Scientist: The target is a DUF551 domain-containing protein, or possibly one domain of it: MSTWKTISSAPLDQVVMTKIDDVDGCRNEQKLIQTQRDPGCRRIWWFPDMSMYVYYQPTHWRPVGEGA

The starting design is a minibinder of 89 residues: SLNASFPSPREIRRIAERYLKRLSSPTARLMLRSLVEGYIQTLKAAPPEEKREAADAFVEMVESELERVGSPLALRVLEVFRSFIREIQ

How does it sit?

Colleague: The structures and binding effects here all come from computer prediction, not from experiments. The binder lays three helices against a surface made mostly of loops. In helix 1, Arg10 and Arg13 form salt bridges with target Asp24. Helix 2 runs past target Arg27, Gln30, Phe47, Tyr55 and Tyr56, while helix 3 rests against target Met52 and Tyr55.

Scientist: With that as the baseline, what does E65D do?

Colleague: Glu65, in binder helix 3, only grazes target Tyr55. Shortening it gives a large predicted gain, and this variant becomes the baseline. Asp65 hydrogen-bonds to target Tyr53 and Tyr55, probably because the shorter chain puts its carboxylate where their hydroxyls can reach it. Binder Val62 now meets Tyr55 too, and helix 2 trades contacts with target Asn28 and Gln30 for Phe47 and the Tyr55 backbone.

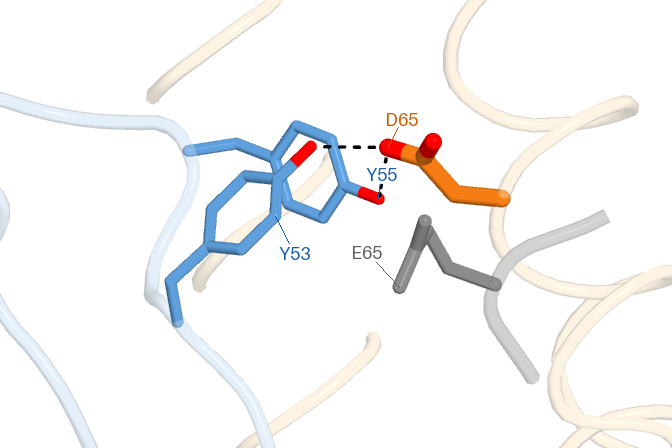
E65D is shown with target Tyr53 and Tyr55, the old side chain in gray, the new in orange and target residues in blue. Only one of the repeated predictions is pictured each time, with dashes for its possible hydrogen bonds; some don't hold up in repeat predictions, and the text doesn't count them.

Scientist: What about L35I?

Colleague: Leu35, in binder helix 2, leans on target Tyr55. Predicted affinity is essentially unchanged, so the baseline stays. Isoleucine keeps that contact, suggesting either hydrophobic shape fits, though binder Leu66 leaves target Met52.

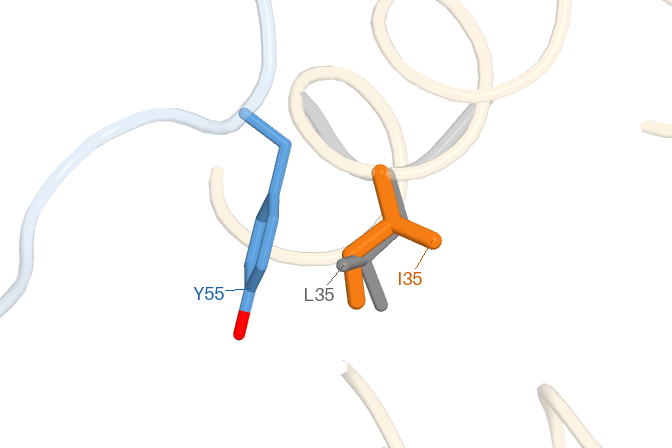
L35I is shown beside target Tyr55.

Scientist: And G38S, further along that helix?

Colleague: Binder Gly38 just brushes target Tyr55 and Tyr56. Serine is strongly disfavored by the calculation. No reliable bound arrangement emerges, so I can only infer that there is little room for a side chain beside those rings.

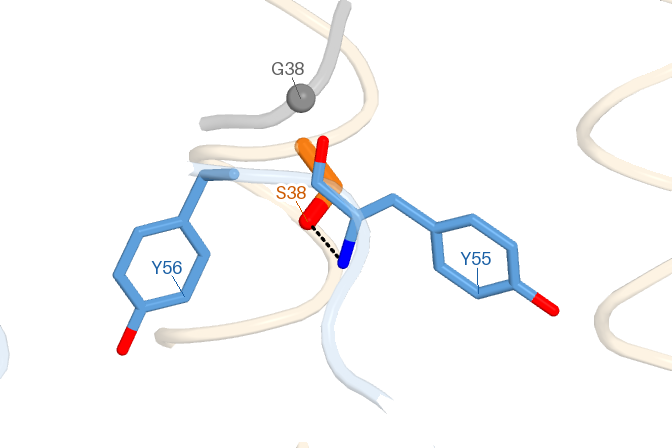
G38S appears with target Tyr55 and Tyr56.

Scientist: How does P9S compare?

Colleague: Pro9, in binder helix 1, scarcely reaches target Asp24. The mutation is computed to be neutral and is not kept. Serine is just as peripheral, which may be why.

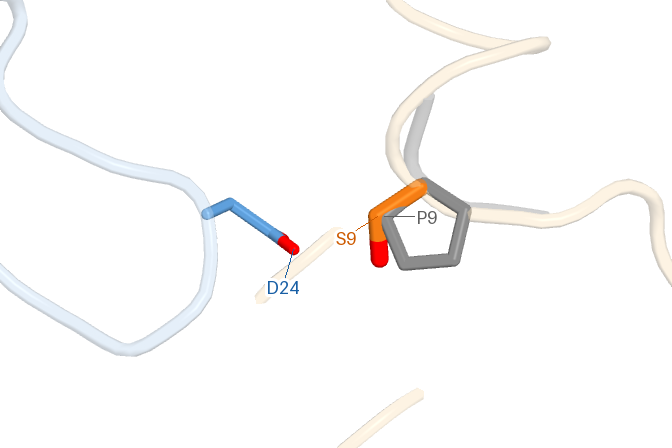
P9S is drawn near target Asp24.

Scientist: What happens with E37G and M61E together?

Colleague: Binder Glu37 lies against target Ile20, Arg27 and Tyr56, forming a salt bridge with the arginine, while binder Met61 contacts target Tyr55. The pair brings a large predicted loss. Both new residues make only glancing contact, and helix 1 loses its salt bridges to target Asp24. Lost packing and charge pairing are plausible causes, but neither mutation can be singled out.

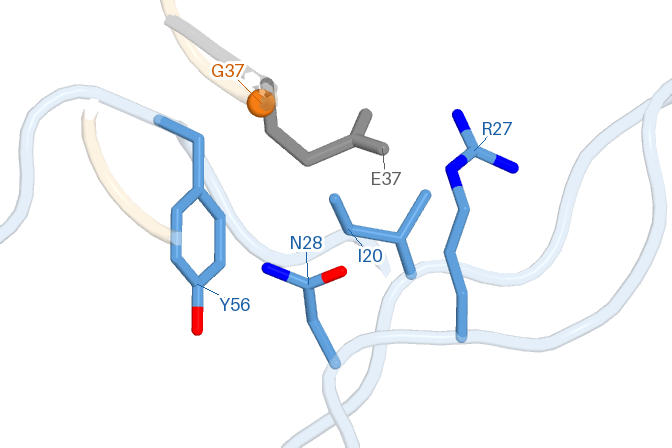
E37G is shown with target Ile20, Arg27, Asn28 and Tyr56.

Scientist: Back at position 35, what does L35R do?

Colleague: It replaces the binder leucine resting on target Tyr55, and predicted affinity decreases sharply. The binder can no longer be placed with confidence. Since isoleucine is tolerated, a long, charged side chain probably suits this hydrophobic spot poorly.

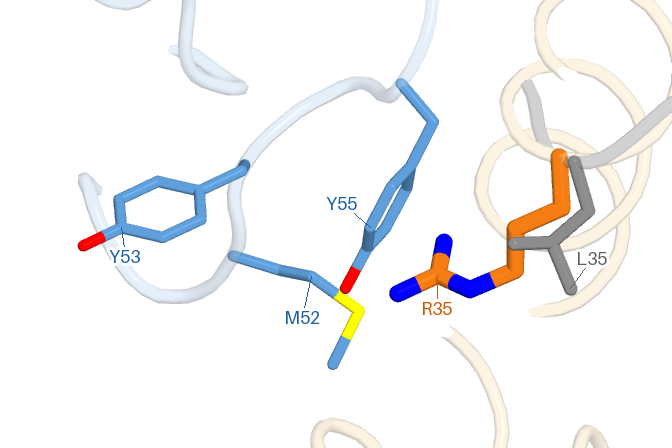
L35R appears with target Met52, Tyr53 and Tyr55.

Scientist: And R33F?

Colleague: Arg33, in binder helix 2, lightly touches target Asn28. The variant underperforms in silico. Phenylalanine touches it just as lightly, so the contacts don't explain the result.

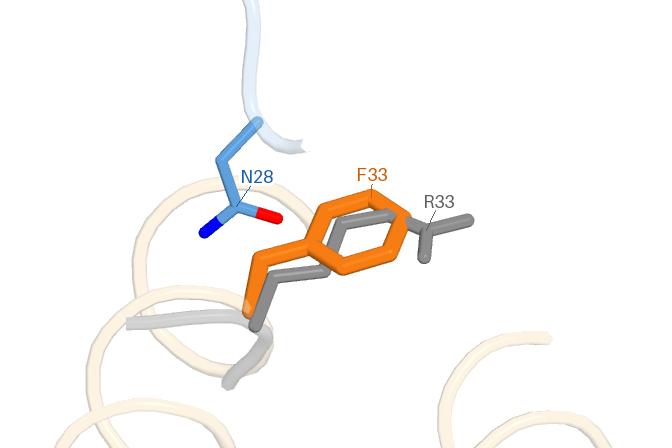
R33F is drawn beside target Asn28.

Scientist: What about S5G with T27Q?

Colleague: Neither Ser5, in a binder loop, nor Thr27, in helix 2, has a consistent target contact. The pair is favored by the calculation, and both join the baseline. Gly5 stays clear of the target, Gln27 skims target Phe47, and binder Arg10 loses its salt bridge to target Asp24. That offers no clear explanation, and the credit can't be divided.

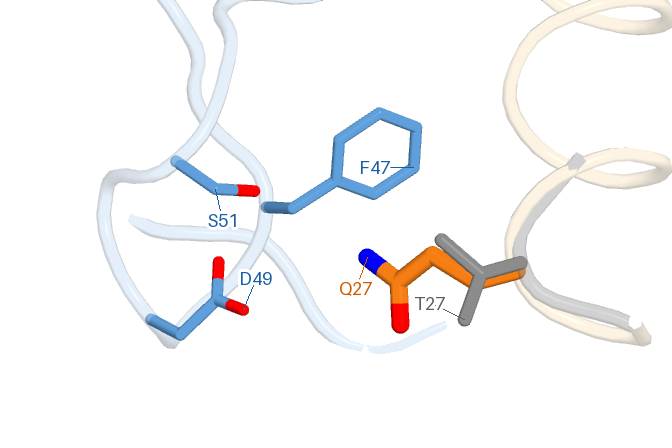
T27Q is shown with target Phe47, Asp49 and Ser51.

Scientist: How does V62M fare?

Colleague: Val62, in binder helix 3, sits against target Tyr55. Methionine is computed to be highly unfavorable. It still meets the tyrosine, and helix 2 gains some packing, but binder Gln41 loses a hydrogen bond to the backbone of target Gln57. The longer side chain may nudge the helices out of position.

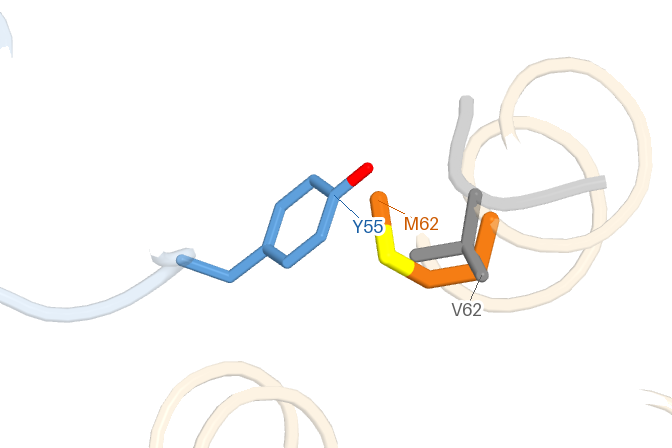
V62M appears beside target Tyr55.

Scientist: And R13P combined with L30F?

Colleague: Binder Arg13 pairs with target Asp24 and lies against target Arg27 despite their like charges. Binder Leu30 contacts target Phe47. This variant underperforms by a wide margin in silico. Phe30 keeps the Phe47 contact, but Pro13 has no steady partner, and binder Glu37 stops packing against Arg27. A new salt bridge from binder Lys44 to target Asp22 apparently doesn't compensate. Proline may also distort helix 1, though its effect isn't isolated.

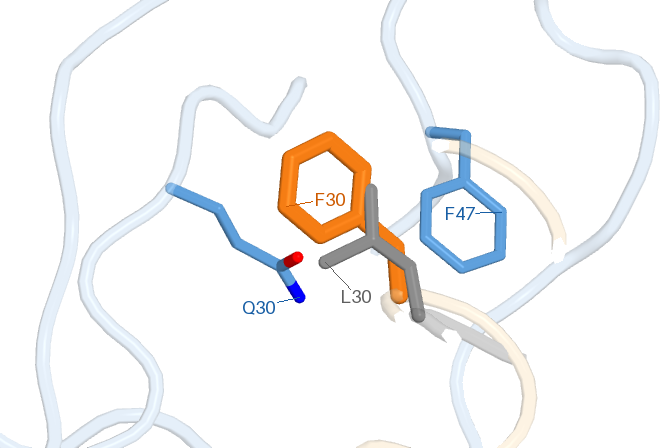
L30F is drawn with target Gln30 and Phe47.

Scientist: What does S34Y do?

Colleague: Ser34, in binder helix 2, nestles against target Val54 and Tyr56 and hydrogen-bonds to the Tyr55 backbone. The result is a predicted loss. Tyrosine reaches target Gln30 and Phe47 but gives up the backbone bond, and binder Leu30 and Met31 lose Phe47. The ring seems to gain contacts at its neighbors' expense.

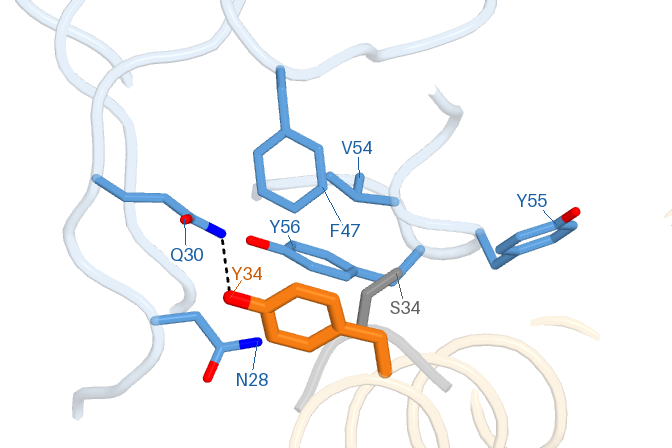
S34Y is shown among target Asn28, Gln30, Phe47, Val54, Tyr55 and Tyr56.

Scientist: What about L30Q?

Colleague: Binder Leu30 rests on target Phe47, and with glutamine there, predicted affinity decreases. The new side chain keeps that contact and hydrogen-bonds to the target's own Gln30. Perhaps that bond doesn't repay the cost of taking a polar amide out of water.

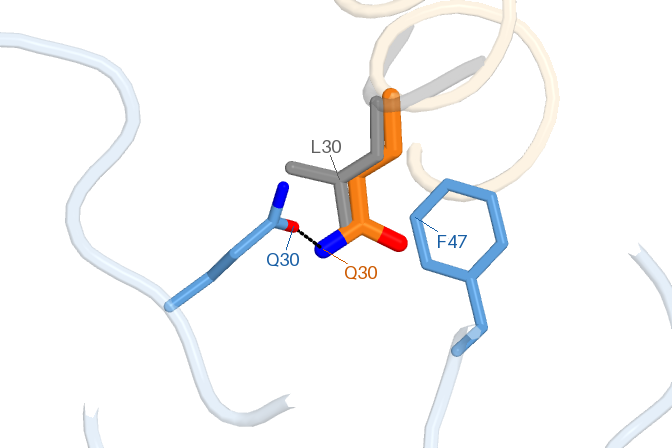
L30Q appears with target Gln30 and Phe47.

Scientist: And D65W?

Colleague: Binder Asp65 hydrogen-bonds to target Tyr53 and Tyr55. The mutation is heavily disfavored by the calculation. Tryptophan lies against target Met52 instead, and binder Ser34 switches its hydrogen bond from the target's Tyr55 backbone to Gln30. Added hydrophobic contact seems unable to replace those polar links.

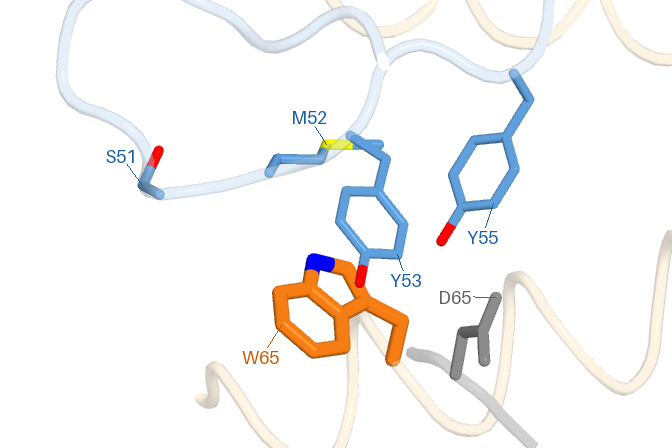
D65W is drawn with target Ser51, Met52, Tyr53 and Tyr55.

Scientist: How do L30F and E37R do together?

Colleague: Binder Leu30 meets target Phe47, and binder Glu37 pairs with target Arg27 while touching Ile20 and Tyr56. The predicted loss is large, with no trustworthy placement to inspect. Repulsion between the new arginine and Arg27 is plausible, but L30F never appears alone and may contribute.

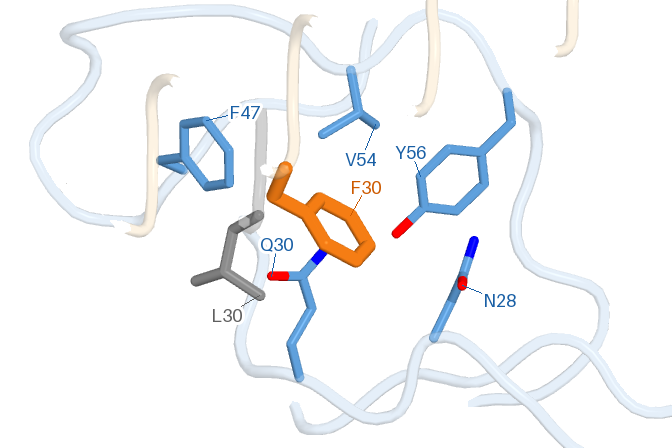
L30F is shown with target Asn28, Gln30, Phe47, Val54 and Tyr56.

Scientist: What happens with L73D?

Colleague: Leu73, in binder helix 4, makes no lasting contact with the target. The variant outperforms the baseline in silico and replaces it. Asp73 has no steady target partner either. Elsewhere, binder Leu30 gains contact with target Gln30, and binder Gln41 loses its bond to the target's Gln57 backbone. These shifts leave the reason unclear.

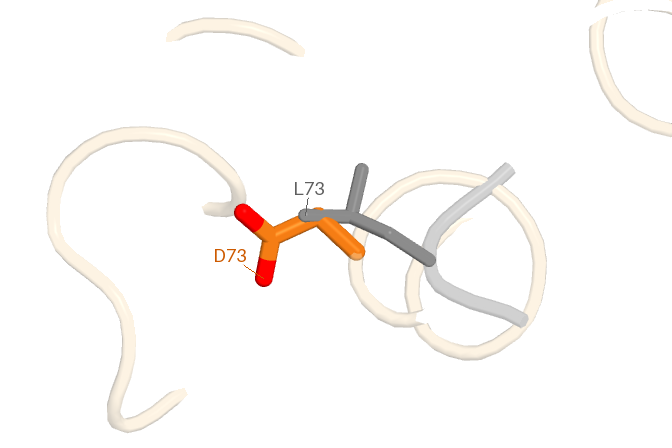
L73D is shown with no target residue near enough to draw.

Scientist: And D65S?

Colleague: Binder Asp65 hydrogen-bonds to target Tyr53 and Tyr55 and also presses against the latter. Serine is computed to be unfavorable. It keeps the Tyr55 bond and touches target Met52 but misses Tyr53, and binder Ser34 again loses its bond to the target backbone. Keeping part of the network may explain why it costs less than tryptophan.

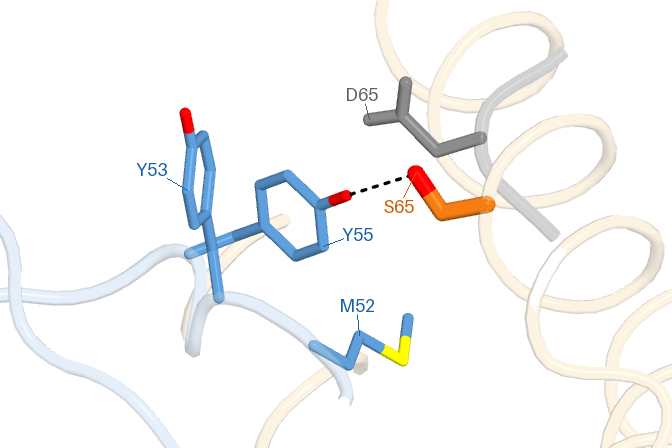
D65S appears with target Met52, Tyr53 and Tyr55.

Scientist: What does P9V do?

Colleague: Binder Pro9 has only a faint contact with target Asp24. Predicted affinity stays about level, and the baseline stands. Valine's contact is equally faint, so, as with serine, the position seems to matter little.

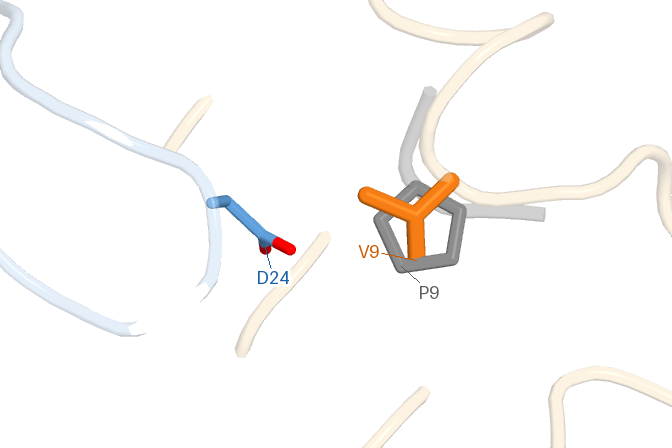
P9V is drawn near target Asp24.

Scientist: Which variant ranks highest overall?

Colleague: The one carrying S5G, T27Q, E65D and L73D. It far outperforms the start in silico, and its interface is predicted with confidence. Its sequence is: SLNAGFPSPREIRRIAERYLKRLSSPQARLMLRSLVEGYIQTLKAAPPEEKREAADAFVEMVESDLERVGSPDALRVLEVFRSFIREIQ

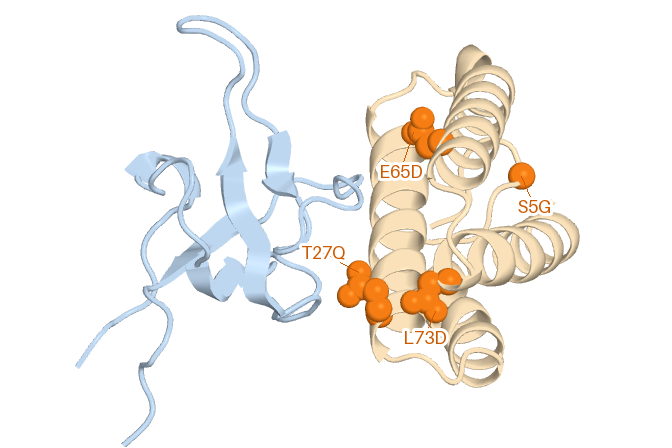
The whole final complex is shown with the target pale blue, the binder pale orange and side chains that differ from the start as orange spheres.

Scientist: So what does this target want from a binder?

Colleague: The predictions favor a hydrophobic cradle for target Tyr55, made of binder Leu35, Phe58, Met61 and Val62, with isoleucine also accepted at 35. Beside it they favor aspartate at 65, hydrogen-bonding to target Tyr53 and Tyr55, over glutamate, serine or tryptophan. Small residues are preferred where helix 2 passes those target loops: Gly38, and Ser34 with its bond to the Tyr55 backbone.

Around that center, binder Leu30 and Met31 cover target Phe47, and binder Leu66 meets target Met52. Binder Glu37 pairs with target Arg27, and binder Arg13 and Lys44 with target Asp24, although positions 13 and 37 change only in double mutations and 44 never does. Position 9 is tolerant, while mutations outside the interface can matter for reasons the contacts don't reveal.

The calculations argue against arginine at 35, added bulk at 34, 38 or 62, glutamine at 30 and phenylalanine at 33. They tend to favor preserving the close fit around target Tyr55 over adding contacts that disturb it.